The target is a VapC-family PIN domain ribonuclease from Gammaproteobacteria: MTKIKYMLDTSTVYAIIQGKSPAIRKRLLEVPMANICISAITEAELWRSALQHPQADKLSAIIREFLLHVEILPWDSKAAITHAELTTTFKKEGLSLSCMDLLIAAHSKSEATVLITTSNDFYKIKKHASFENWS

The starting design is a 71-residue minibinder: NKYFRNVDKDERRNLQFFLFLMRIQGKSPEEAREVVEAVVKLFAKYLKDPEMKKELKEYGDEILEEYLASQ

The predicted pose of the binder on its target:
């Protein structure tokens, strides 16, 4: 737990698998996998995407093998209170993220990780969460 | 078939992860060599024992050979 430093969001996992970003590859080569995790919410999104894909069998095999290499953290009670706090703050400030992105951001914050994303949407919440864009 | 007693679990997982990635991404031999060398370098800088460093490099060489044979 104290070794985990980074949580990859769903967009970053897709970018890693696709292998088309030199910047992501460079950062990935600088950080041991032991310092990296994903949320179970990201796992859910990966499986949903794979099962809905025209090449579902192929993509499911890739996702299954990817998940063998990464620490998957359960979305738990710490994440739940963090999510409620973020949702409340965002409502007051007129900020929004997708439902799944908010679950993942809350999880990352509750685990004291830096969220790794390819999305620029997170700049709007930079005072509430720690994130980096490796792309 | 070589046993790498001094290559720890995290080092093995990291190199196996990149072997997986290179296979699904179809990396060229030169790209694959660069990747393996970078991962070996990442872990080697924190090892004090020369024998541990040597075994890590040998494991990395085996990973690279496995990738190239599969192309």

The site on the target is largely helical. It combines hydrophobic side chains (I16, I17, L28, L29, M33, I62, F66) with polar ones (R25, E30, E65, H69) and loop residues such as G19 and P32. The binder's first helix lays F17, F18, F20, L21 and I24 on this surface, while its R13, N14 and Q25, and K27 in the following loop, form hydrogen bonds to the target backbone. Its second helix covers target L29, E30 and P32.

All structures here, and all gains or losses in binding, are computed rather than measured. Each round is compared with the reference, the best design so far, and mutations always refer to the binder.

Round 1 introduces R to H at position 13, N to T at 14, K to Y at 27 and V to A at 36, and the computed result is weaker binding. H13 and T14 preserve the hydrogen bonds to target H69 and M33. Y27 trades a bond to the backbone of target G19 for bonding and packing with target R25, and binder I24 loses target I62. Position 36 lies outside the interface. No single mutation can be blamed.

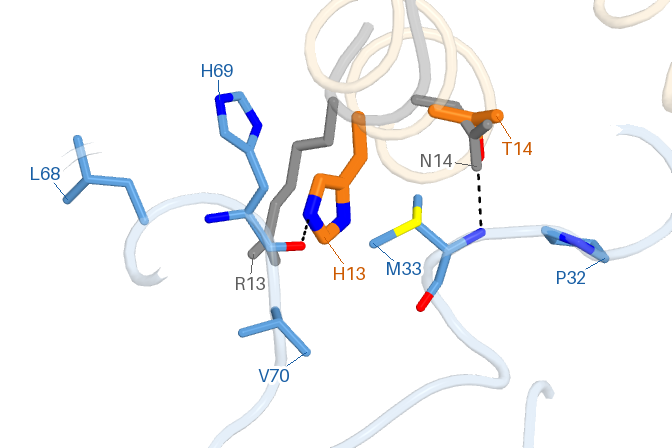
N to T at 14 and R to H at 13 near target M33 and H69, with old side chains gray, new ones orange and target residues blue. These views use one predicted model apiece and draw its polar contacts as dashes; the text goes by what most predictions agree on, which may be fewer bonds.

With N to R at position 14 in round 2, the modelled complex seems far more loosely bound. The arginine bonds to the backbone of target L29 and V31 instead of M33. Binder D10 gains contacts, but A38 and L42 lose their hold on target L29, E30 and P32. Accommodating the long side chain may displace the second helix.

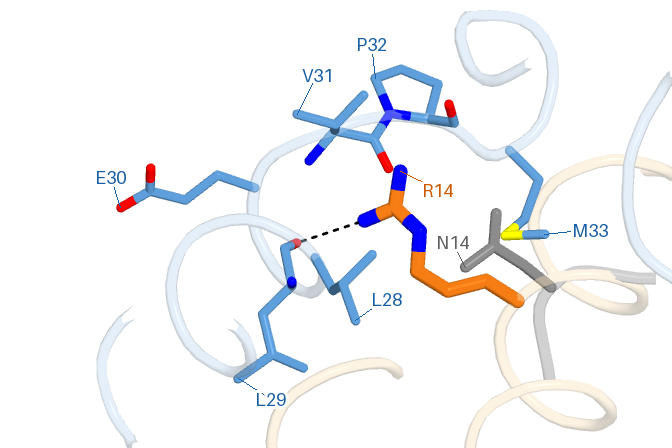
N to R at 14 beside target L29, V31 and M33.

Round 3 combines D to K at position 10, R to F at 13, F to R at 17 and K to R at 27, which probably impairs recognition severely according to the model. No reliable binding arrangement emerges. Placing a charge where F17 rested on target M33, F66 and H69 is a plausible cause, though it is not tested alone.

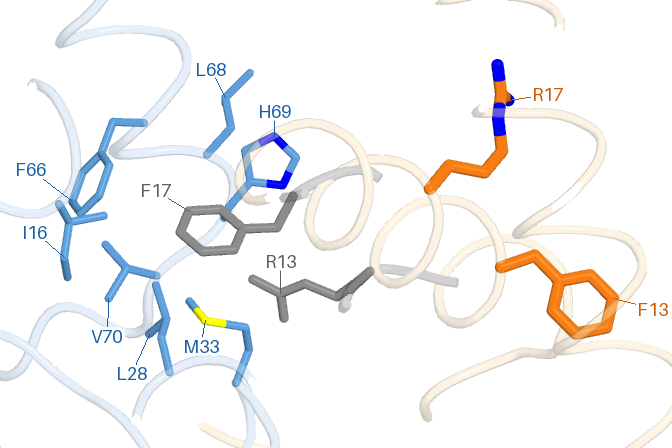
F to R at 17 and R to F at 13, superimposed on the reference pose near target M33, F66 and H69.

For R to Q at position 12 in round 4, computed binding is essentially unaltered. Neither residue touches the target consistently. Binder K27 no longer sits close to the like charge of target R25, without evident benefit, and the starting design remains the reference.

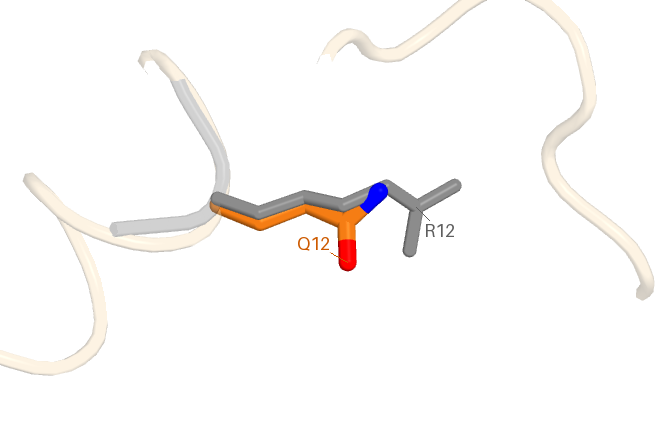
R to Q at 12, with no target residue close enough to draw.

With R to K at position 33 in round 5, the predicted complex seems more tightly bound. Both side chains are positive and neither engages the target, so the contacts do not explain the gain. The mutation is carried forward in a new reference.

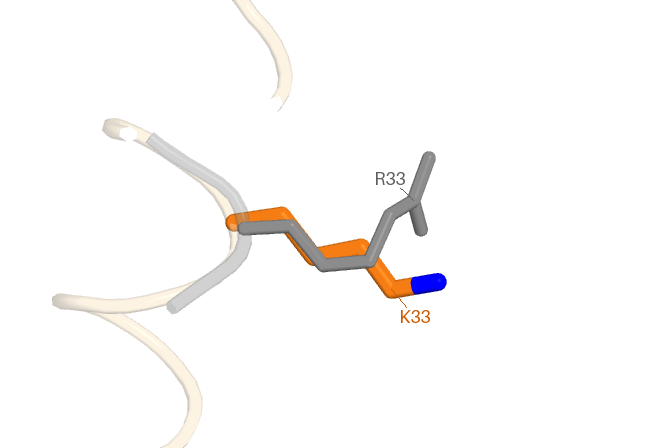
R to K at 33, with no target residue within drawing range.

In round 6, the model suggests that A to E at position 38 impairs recognition. The glutamate still touches target L29, but a carboxylate is a poor partner for leucine. The bond from binder K27 to target G19 also disappears, as does a salt bridge that the reference makes between binder E31 and target R25.

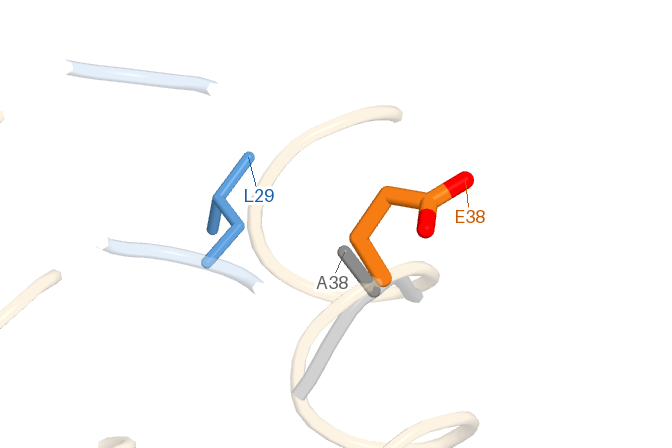
A to E at 38 against target L29.

Round 7 tests N to T at position 14 alone, and weaker binding is computed. Threonine keeps the hydrogen bond and packing with target M33 but lacks the asparagine's contact with target P32. A new bond from binder D10 to the backbone of target A34 apparently does not compensate in this background.

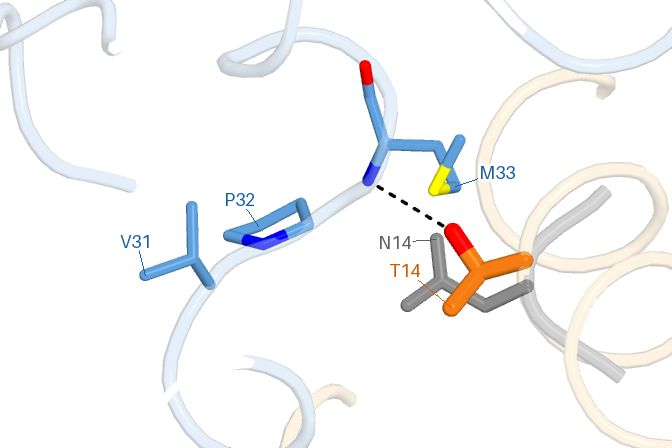
N to T at 14 beside target P32 and M33.

With R to P at position 13, F to L at 18, Q to L at 25 and L to I at 42 in round 8, the modelled complex seems looser. P13 gives up target M33 and H69, and proline may disturb the helix. L25 still rests on target Q18 and G19 but cannot reproduce the glutamine's bond to target I16. L18 retains target L28 and L29, while I42 exchanges target P32 for L29. Binder N14 and K27 also lose their hydrogen bonds, so polar anchoring is broadly eroded.

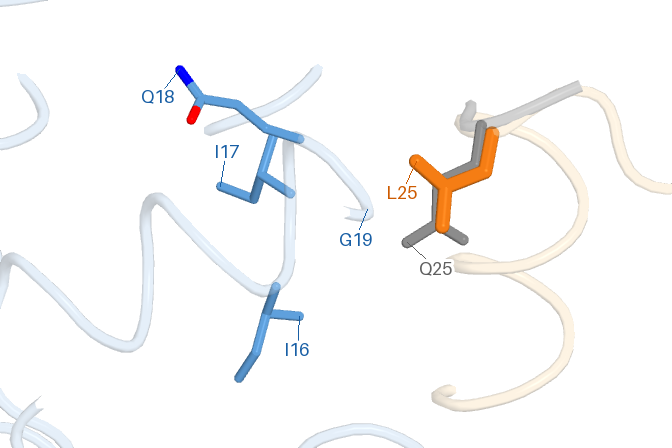
Q to L at 25 near target I16, Q18 and G19.

Round 9 brings L to Y at position 21, Q to R at 25, E to S at 34 and V to L at 39, and the model indicates sharply impaired recognition. The binder cannot be placed with confidence. Larger residues may crowd the area around target I16 and G19, previously occupied by binder L21 and Q25, but this is conjecture.

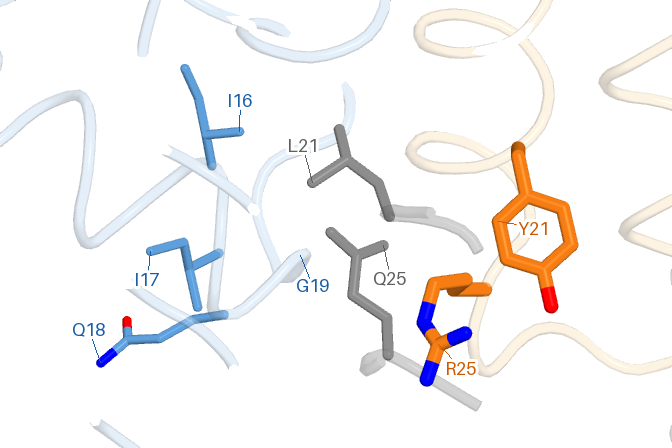
Q to R at 25 and L to Y at 21, overlaid on the reference pose near target I16 and G19.

For R to L at position 13 in round 10, computed binding is much weaker. Leucine keeps the packing on target M33 but cannot donate a hydrogen bond to the backbone of target H69. Arginine's reach and polar tip may both matter. The bond is unlikely to be the whole explanation, since the P13 variant also lacks it and suffers less.

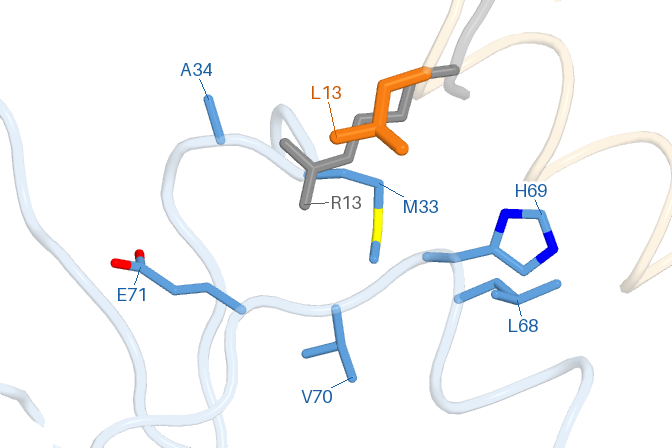
R to L at 13 near target M33 and H69.

With E to Y at position 31 in round 11, the predicted complex seems far less tightly bound. The salt bridge to target R25 gives way to packing by a neutral ring. Binder K27 loses its bond to target G19, and binder L42 leaves target E30 and P32. The charge pair may therefore help to position the second helix.

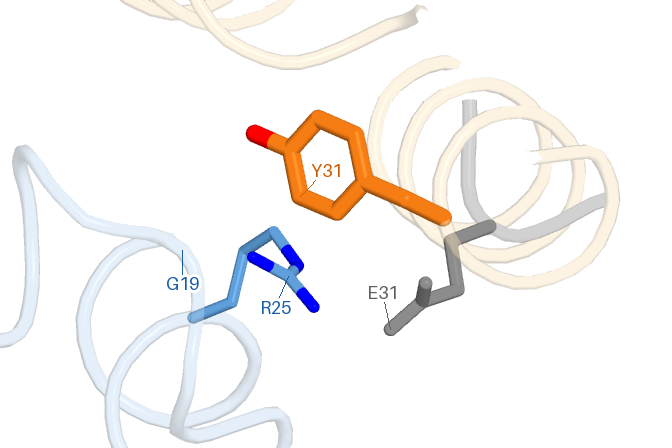
E to Y at 31 near target G19 and R25, with the old binder laid onto the new pose.

Round 12 combines N to T at position 14, F to L at 18, M to F at 22 and Y to L at 59, which the model expects to harm recognition greatly. T14 again lacks target P32, and L18 holds target L29 but not L28. F22 and L59 make no lasting target contact. The links from binder K27, E31 and L42 to target G19, R25 and E30, respectively, all lapse, suggesting a wider shift.

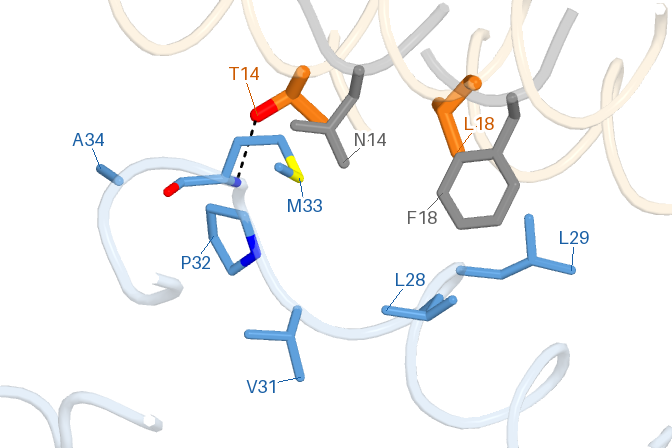
N to T at 14 and F to L at 18 near target L28, L29, P32 and M33.

Round 13 introduces N to R at position 6, N to T at 14, R to K at 23 and L to Q at 42, with weaker binding computed. R6 stays clear of the target, and K23 preserves the arginine's salt bridge to target E65. T14 now only packs on target M33. The polar Q42 merely grazes the target, and binder F43 also loses target P32. Uncovering that proline may add to the cost of the threonine.

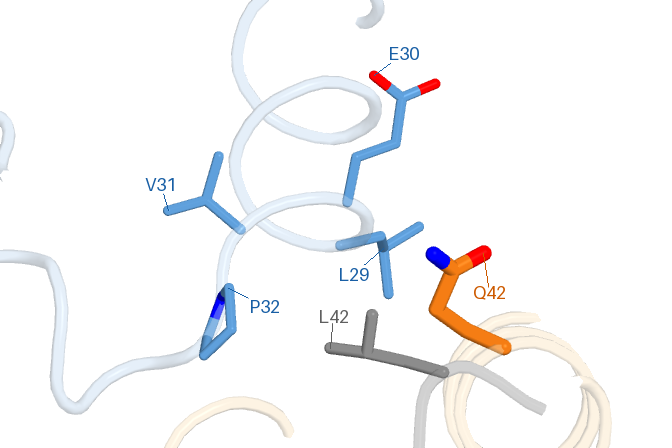
L to Q at 42 near target L29, E30 and P32.

With Q to H at position 16 in round 14, the modelled complex seems about as tightly bound. Either residue only brushes target H69. Binder R13 gains packing on that histidine, but the reference is unchanged.

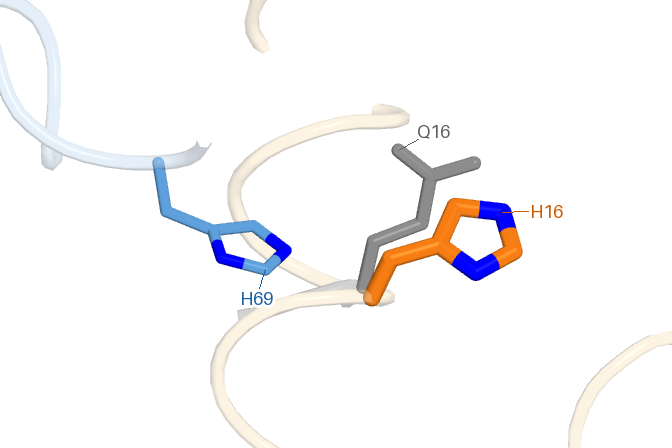
Q to H at 16 beside target H69.

Round 15 makes R to W at position 23, Q to K at 25, E to Q at 34 and L to A at 42, and recognition is predicted to suffer badly. No trustworthy complex is obtained. The mutations remove the charge paired with target E65, replace the amide bonded to target I16 and shorten the side chain covering target P32, and their effects cannot be separated.

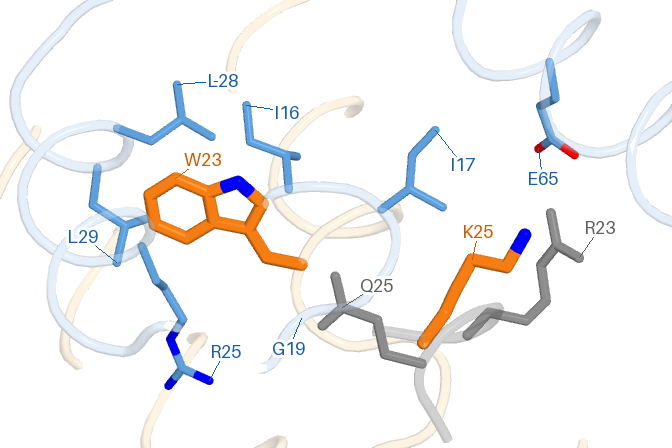
Q to K at 25 and R to W at 23, placed on the reference pose near target I16, G19 and E65.

Round 16 combines N to T at position 14, Q to H at 16, F to H at 18 and A to S at 44, and tighter binding is computed. H18 keeps a flat ring against target L28 and L29, and T14 keeps its bond to target M33. H16 remains peripheral and S44 lies off the interface. Binder D10 bonds to target A34 and binder R13 packs on target H69, as seen separately in rounds 7 and 14. Because T14 alone is unfavorable and H16 alone neutral, the gain may come from H18, S44 or the combination. All four mutations are kept.

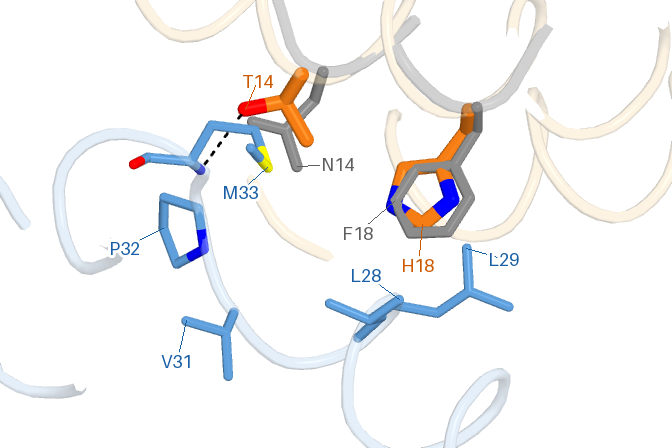
N to T at 14 and F to H at 18 near target L28, L29 and M33.

The best design overall joins these four mutations to K33, and is predicted to bind more tightly than the start, with a confidently modelled interface: NKYFRNVDKDERRTLHFHLFLMRIQGKSPEEAKEVVEAVVKLFSKYLKDPEMKKELKEYGDEILEEYLASQ

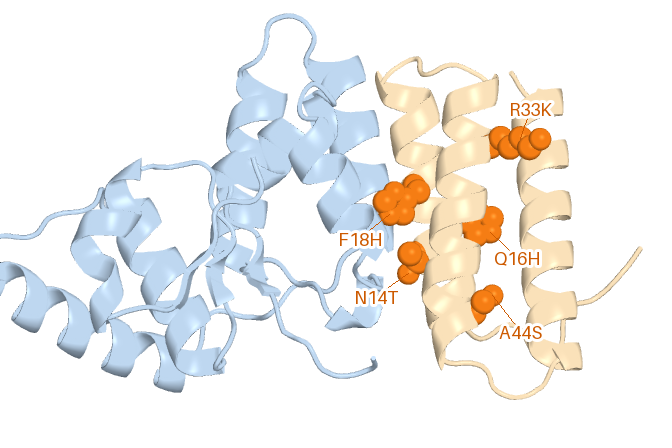
The final complex, with the target pale blue, the binder pale orange and side chains that differ from the start as orange spheres.

The predictions favor a binder whose first helix presents aromatic F17 and F20 to the target's F66 and H69 region, aliphatic L21 and I24 to target I16, I17 and I62, and a ring at 18 to target L28 and L29. Most of these residues are simply retained, without individual testing. On the second helix, they favor small, nonpolar A38 against target L29 and hydrophobic L42 and F43 over target P32.

Around this core, the preferred binder residues are arginine at 13 beside target M33 and H69, a compact polar residue at 14 for the M33 backbone, and Q25 and K27 for the backbone of target I16 and G19. Threonine at 14 succeeds only alongside other mutations. Charges are best kept complementary, with a positive residue at 23 facing target E65 and acidic residues at 31 and 34 facing target R25. The clearest substitutions to avoid, each predicted to weaken binding on its own, are leucine at 13, arginine at 14, tyrosine at 31 and glutamate at 38.